# Side-chain chemistry of a minibinder against a DUF3617 protein

The site on this DUF3617 domain-containing protein from Phenylobacterium sp. posed a mixed chemical problem. Its strands and helices presented leucines, valines and methionines alongside acidic and polar groups. A binder had to cover nonpolar surface while compensating any polar group that it cut off from water.

Target sequence: LASCGEAVAPAPRGAVAKEASNLLLDAKGIPQFRPGLWELVRTDSSGDGGPERERQCLGEEANAELTKLLTATGTPACTVSRARRAGGIYVTSDCLQAGVRMKTSLDLTGSETAYRMKLSMEVVSPDGARDGGVVMADARWVGACPAGLAPGDSMAVD

The starting design, a helical minibinder of 64 residues: RKSIFYRLFKPFFRSFIKIAKKALERLAKRTGKSEKEVEELLRLNLAANELIMAAAYDEEERRR

Computed backbone of the complex, before any changes:
């Protein structure tokens, strides 16, 4: 279901999918996702299976918390960098603790009603050995949350 | 204890934590670190990485 009540907020996004940025940003430049029911298709590099589908109900407070997350500062063990680019936001965290380096990247692109998120992780041991993986999801707003599914709840869809 | 603050990342939670744990476990075998040391490294790195995994890590903590 493309979106209940969306009335096919038609190709405006297609038209506004101008190369500069497709994400709706608040005054601080933080992405704003439409509250409601979202459908996600998630994959990862673990090789444990195919894509997983999930529905998640987001409330308006999710965007406020995204703001807190994206404006947080690093710690002494971690260097955090952020970049706003056409089409999205790219965030990295590079942490060194007890001789183990963990590098994490978040690449978030999309619009108010559709996003792609890529989380990458690399771990490097003191002897230089590397390991890690990638989690990716495509998500889109599909309508109002149904009765019985409160903001913050999710359910698997197969 | 559950915080709605990081629910946007909840769909990624189990996959990302699983990948991180497996990577650290494989590396711990190479360096002789114990499973407890691996879990502590994971906790410290994820907590320090407030941007990405705080809600996911908090949910995992509650399962112990």
């Amino acid at each position: 279901l493309a979106s209940c009540g969306e009335a096919v907020a038609p190709a405006p996004r297609g038209a506004v999918a101008k190369e500069a940025s497709n994400l709706l940003l608040d005054a601080k430049g933080i992405p704003q996702f439409r509250p409601g029911l979202w459908e996600l298709v998630r994959t990862d590099s673990s090789g444990d299976g195919g894509p997983e589908r999930e529905r998640q109900c987001l409330g308006e407070e999710a965007n406020a918390e995204l703001t807190k997350l994206l404006t947080a500062t690093g710690t002494p063990a971690c260097t955090v960098s952020r970049a706003r680019r056409a089409g999205g936001i790219y965030v990295t965290s590079d942490c060194l603790q007890a001789g183990v380096r963990m590098k994490t990247s978040l690449d978030l692109t999309g619009s108010e009603t559709a996003y792609r998120m890529k989380l990458s992780m690399e771990v490097v041991s003191p002897d230089g050995a590397r390991d890690g993986g990638v989690v990716m999801a495509d998500a889109r707003w599909v309508g109002a949350c149904p009765a019985g599914l409160a903001p913050g709840d999710s359910m698997a869809v197969d | 204890r559950k915080s709605i603050f990081y629910r946007l990342f909840k769909p990624f939670f189990r996959s990302f934590i699983k990948i991180a744990k497996k990577a650290l476990e494989r590396l711990a075998k190479r360096t002789g670190k114990s499973e407890k040391e691996v879990e502590e490294l994971l906790r410290l790195n994820l907590a320090a990485n407030e941007l990405i995994m705080a809600a996911a890590y908090d949910e995992e903590e509650r399962r112990r």

Each variant was made from the running best and compared with it. All structures and binding effects described here came from computation, not from experiment.

## P11F

The change P11F left predicted binding about the same, and the starting design remained the running best. In the binder's first helix, P11 had rested on target L40, E54 and Q56. Phenylalanine reached further, to target R42, E52 and R53, but binder F12 lost target L119 and V135, perhaps cancelling any benefit.

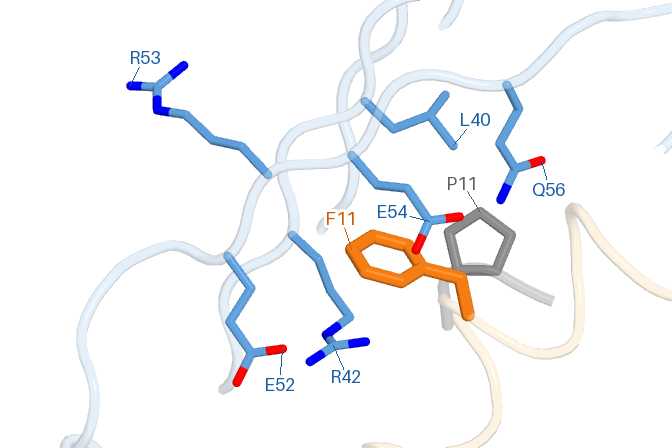
P11F beside target L40, R42 and E54, with the old side chain gray, the new one orange and target residues blue. Throughout, dashed lines are the polar contacts of just the one model drawn; the text counts only contacts that most of the models share.

## L8V, K22A and L27P

Together, L8V, K22A and L27P made no clear predicted difference and were not kept. Binder V8 still met target L58, A22 gave up a salt bridge to target D48, and P27 only grazed target S125. New packing by binder A20 and A23 may have compensated.

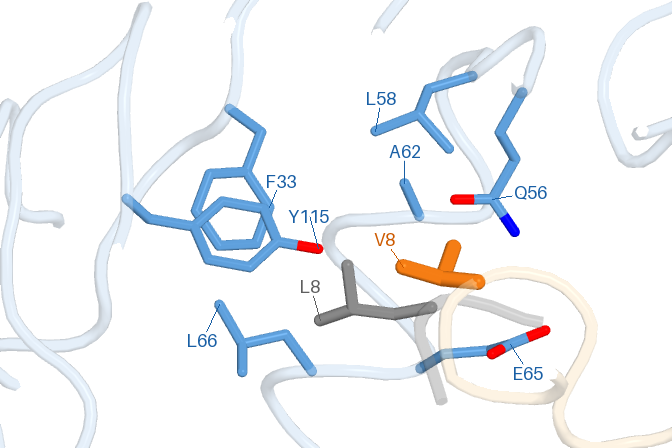
L8V among target L58, A62 and L66.

## S15P and N45F

S15P with N45F gave a predicted gain and became the running best. Binder P15 traded serine's hydrogen bond to target R42 for contact with target D44. In the second helix, N45 had touched target M102, whereas F45 also covered target C95, Q97, V100 and R101. An aromatic ring plausibly suited this largely nonpolar patch, although neither change was tested alone.

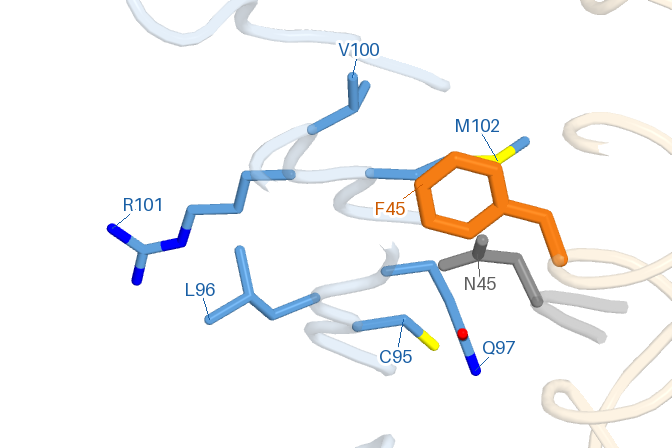
N45F beside target C95, Q97, V100 and M102.

## F9Y, A20Q and L44E

The variant carrying F9Y, A20Q and L44E showed a predicted loss and was dropped. Binder Y9 exchanged packing against target L106 and M117 for a hydrogen bond to the backbone of target A62. Binder Q20 pressed an amide against target M102 and M121, while E44 stayed on target Q97. Burying polar groups near nonpolar ones may have been costly.

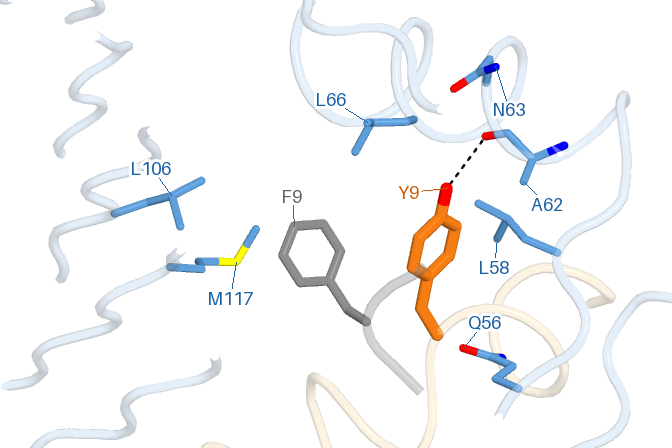
F9Y near target A62, L106 and M117.

## I19M, L27F and L51R

Combining I19M, L27F and L51R produced a predicted loss, so none was kept. Binder M19 left target D44 and M121, and F27 shifted from target V123, A129 and D131 toward V100 and P126. In the third helix, L51 had lain against target L69, V80, V91 and S93, but arginine found no lasting partner. Any of these disruptions could have contributed.

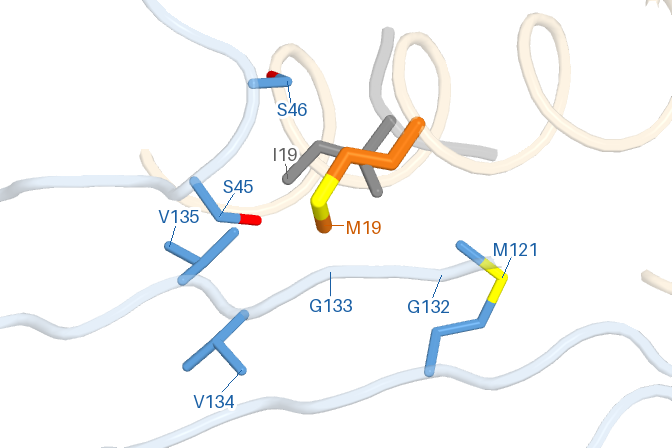
I19M near target M121, G133 and V134.

## F5I, L44S and F45E

F5I, L44S and F45E were set aside after a predicted loss. The binder could not be placed reliably, so its new contacts were unknown. The old side chains had met target L69, Q97 and the patch around M102, respectively. Replacing the ring on that patch with a carboxylate was one possible cause.

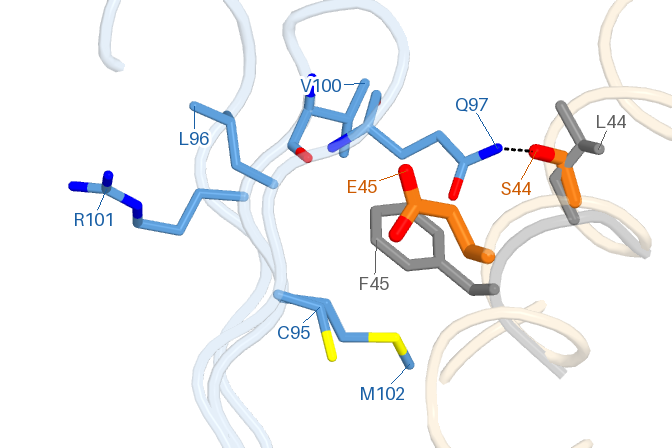
F45E and L44S with target Q97, V100 and M102.

## L8Y, P15A and K18R

With L8Y, P15A and K18R, predicted binding held level and the running best stood. Binder Y8 hydrogen-bonded to target E61 and the backbone of target G59. Binder A15 lost target D44, to which R18 moved its salt bridge from target D48. Binder P11 also slipped off target L40 and Q56, so benefits and costs may have balanced.

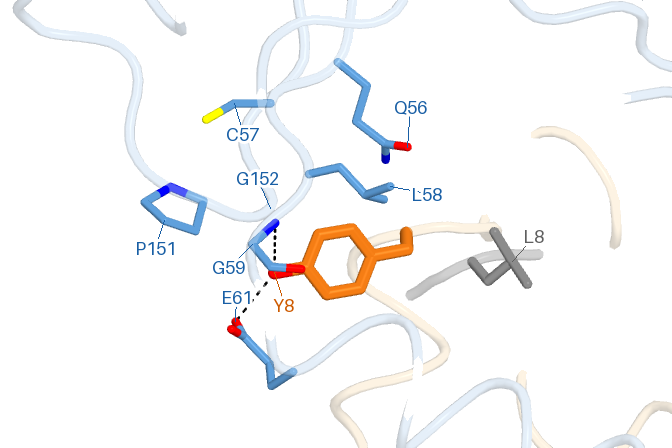
L8Y beside target L58, G59 and E61.

## L44R, N49E and L51K

L44R, N49E and L51K brought a predicted gain, and all were carried forward. Binder R44 stayed against target Q97, and E49 kept a hydrogen bond to target S93 but not T104. Binder K51 surrendered leucine's packing and merely brushed target T75, while I52 moved onto target C78. These contacts did not readily explain the gain.

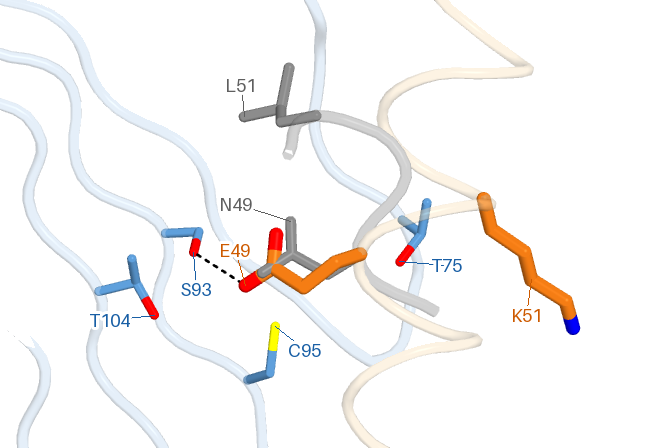
L51K and N49E near target T75, S93 and T104, with the old binder overlaid on the new pose.

## K18R, A23F and E60W

For K18R, A23F and E60W, the result was a predicted loss, and the variant was discarded. Binder R18 paired with target D44, and W60 reached target K68. Binder F23 extended over target G132 and G133, while L27, a turn along the helix, lost target V123, A129 and R130. The ring may have displaced its neighbour.

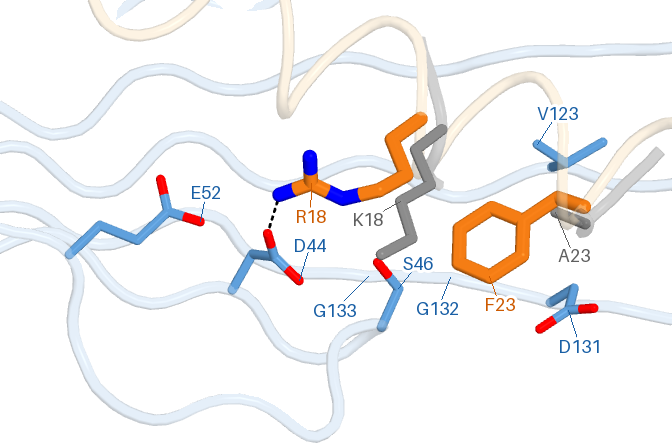
A23F and K18R with target D44, V123 and D131.

## F5L, F16Y and E50S

The changes F5L, F16Y and E50S yielded a predicted gain and a new running best. Binder Y16 preserved the ring's contacts with target T104, L119 and M121 and added a hydrogen bond to that threonine. Binder L5 met target E65 and S50 skimmed target A72 and T73, where their predecessors had made no stable contact. The satisfied tyrosine hydroxyl offered a plausible explanation, but its effect was not isolated.

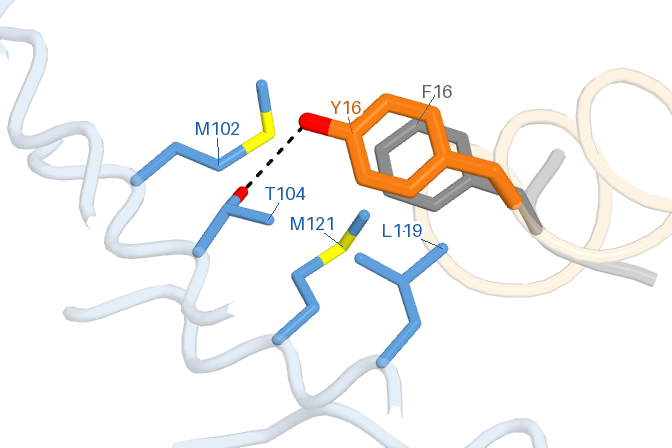
F16Y against target T104, L119 and M121.

## A23E

On its own, A23E caused a large predicted loss and was rejected. Alanine had fitted against target V123 and D131. Glutamate hydrogen-bonded to the backbone of target G132 but brought its negative charge close to target D131. Repulsion in a tight space probably outweighed the new bond.

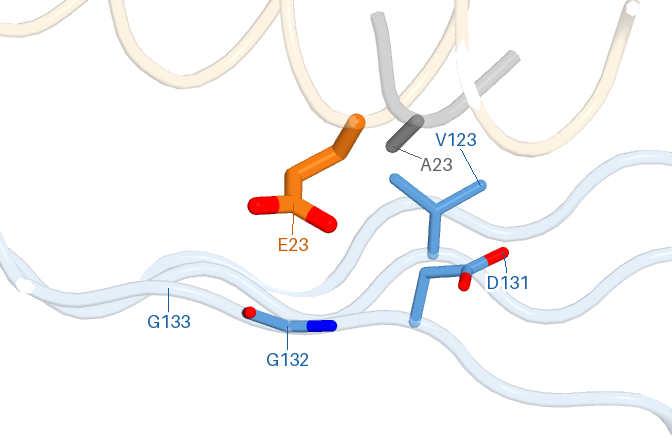
A23E beside target V123, D131 and G132.

## F12H and L41F

Pairing F12H with L41F led to a predicted loss, and neither was retained. Binder H12 formed hydrogen bonds to target R42 and Y115 but gave up phenylalanine's contacts with target L40 and A137. Binder F41 kept target V100 and exchanged target Q97 for A98. The polar bonds may have been poor payment for lost nonpolar burial.

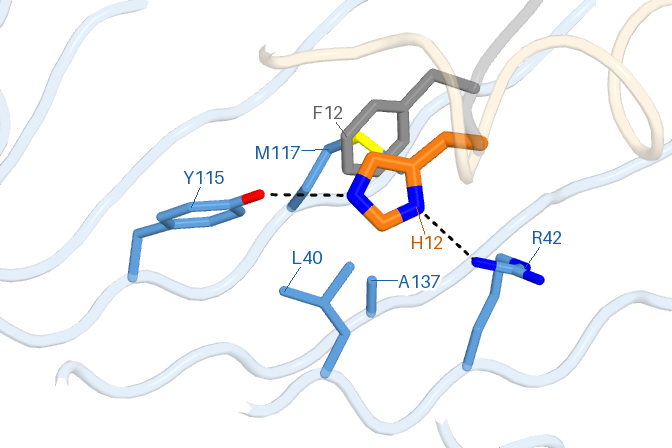
F12H among target L40, R42, Y115 and M117.

## L8Y

Made alone, L8Y delivered a predicted gain and entered the running best. Leucine had touched target A62, E65 and G152. Tyrosine kept these, added target L58, E61 and P151, and hydrogen-bonded to target E61 and the G59 backbone. Its ring and hydroxyl apparently suited this partly polar edge. In the earlier variant with Y8, the accompanying changes or the different background may have masked the benefit.

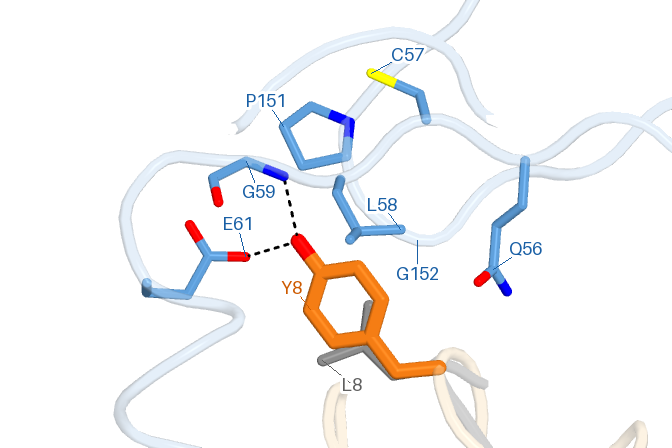
L8Y with target L58, G59, E61 and P151.

## Y8V and P15S

Y8V and P15S together registered a predicted loss and were not adopted. Binder V8 still touched target L58 but lost tyrosine's wider packing and side-chain hydrogen bonds. Binder S15 bonded to target R42 and D44, which apparently did not make up for the missing ring.

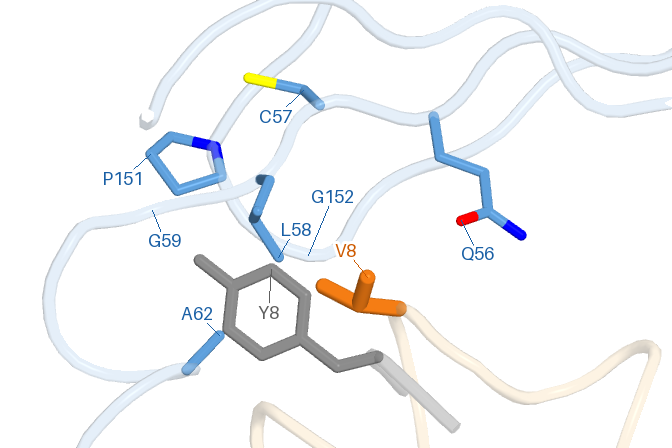
Y8V near target Q56, L58 and G59.

## I4L and Y8R

I4L with Y8R also ended in a predicted loss, leaving the running best in place. Binder I4 had leaned on target E61 and E65, whereas L4 scarcely reached the former. Binder R8 formed salt bridges with both glutamates but abandoned target L58, P151 and G152. Charge pairing seemed an inadequate substitute for close fit, though I4L may have shared the cost.

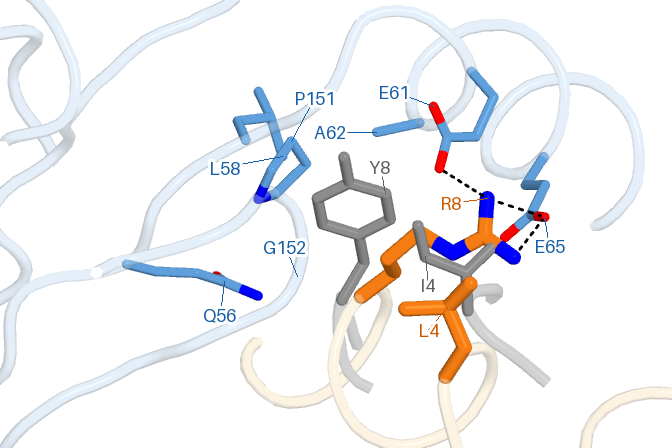
Y8R and I4L near target L58, E61 and E65.

## K18R

The single change K18R was essentially neutral in the prediction, so lysine stayed. Arginine reproduced its salt bridge to target D44 and hydrogen bond to target S46, suggesting that either cation served.

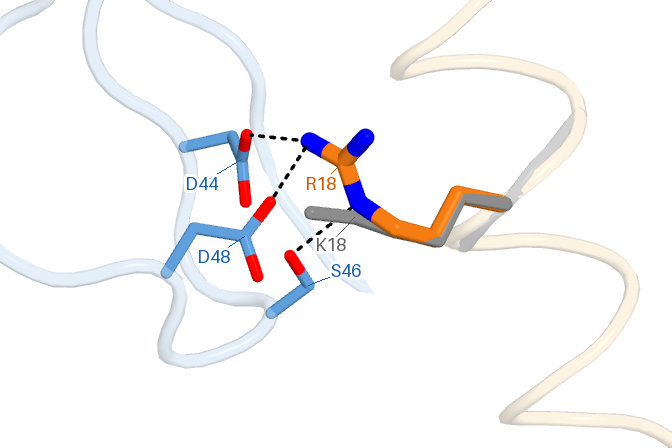
K18R beside target D44, S46 and D48.

## K18R, R26F and R30K

When K18R came with R26F and R30K, a predicted loss followed and the set was dropped. Binder R18 still paired with target D44. Binder F26 touched target D131 without arginine's salt bridge, and K30 lost both the bridge to target D127 and contact with target A129. Since K18R alone had been neutral, the other changes were the likelier cause.

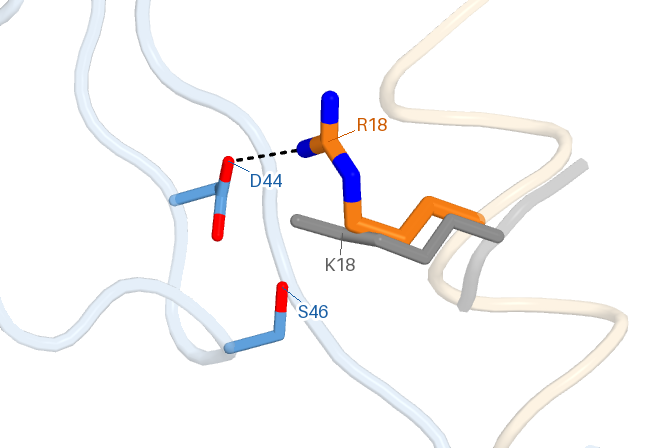
K18R with target D44 and S46.

## F9Y, K18E and I19Y

F9Y, K18E and I19Y incurred a large predicted loss and were discarded. Binder E18 lost target D44 and S46, as expected of a charge reversal beside an aspartate. The bulkier Y19 spread onto target D44 and M121 and bonded to target S45, while Y9 again bonded to the backbone of target A62. Charge mismatch and crowding may both have mattered.

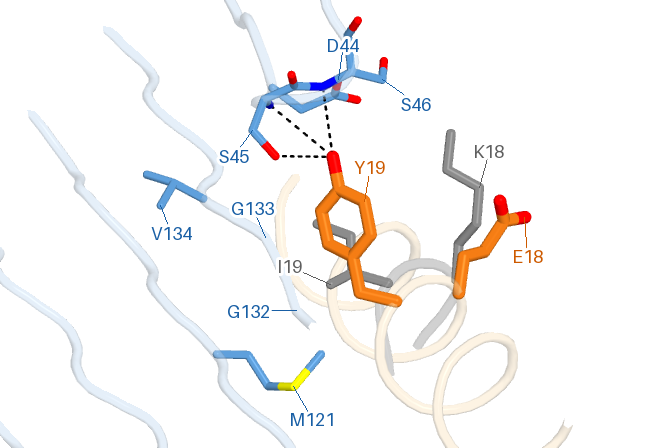
I19Y and K18E near target D44, S45, S46 and M121.

## I4L and P11F

The combination of I4L and P11F returned a predicted loss and was not kept. Binder L4 lost target E65, and F11 gained target Q56 but lacked the backbone hydrogen bond to target R42. Binder F9 and F12 also lost target L66 and L40, respectively, suggesting that the helix sat less snugly.

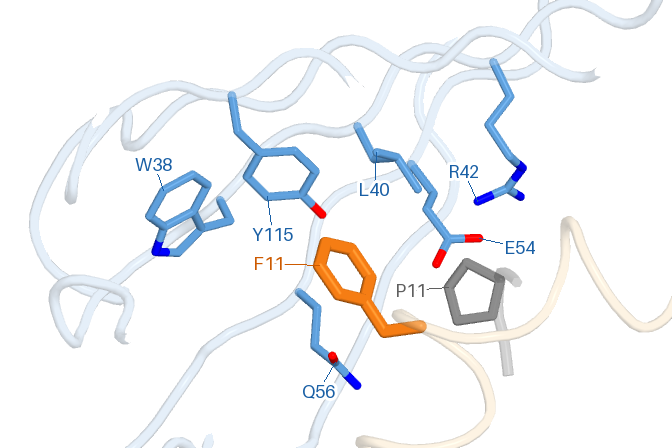
P11F beside target L40, R42, E54 and Q56.

## The final design and what the target favored

The overall best was the variant made by L8Y alone. It had accumulated F5L, L8Y, S15P, F16Y, L44R, N45F, N49E, E50S and L51K, giving a large predicted gain over the start and a confidently modelled interface.

Final sequence: RKSILYRYFKPFFRPYIKIAKKALERLAKRTGKSEKEVEELLRRFLAAESKIMAAAYDEEERRR

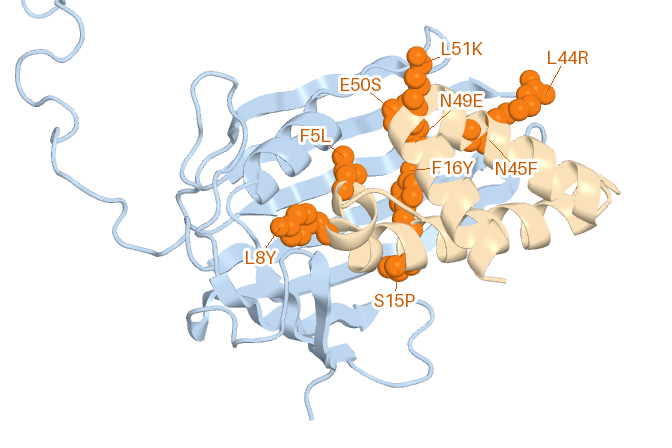
The final complex, with the target pale blue, the binder pale orange and side chains that differ from the start as orange spheres.

The predictions favored a first helix that laid aromatic rings along the target, with hydroxyls where they could bond without sacrificing packing. Tyrosine at binder position 8, facing target G59 and E61, had the clearest support. Evidence from combined changes favored Y16 beside target T104, phenylalanine at binder positions 9 and 12, proline at 15, and the second helix's F45 over target V100 and M102.

Around that core, the predictions preferred a small residue at binder position 23, aliphatic I19 and L27, and cations facing the target's aspartates: lysine or arginine at 18 for D44, and arginines at 26 and 30 for D131 and D127. They most clearly disfavored an acid beside target D131. Variants that reversed the charge at binder position 18, enlarged 19 or 23, or replaced the rings at 8, 12 or 45 with small or more polar side chains also carried predicted losses, even when new hydrogen bonds or salt bridges formed.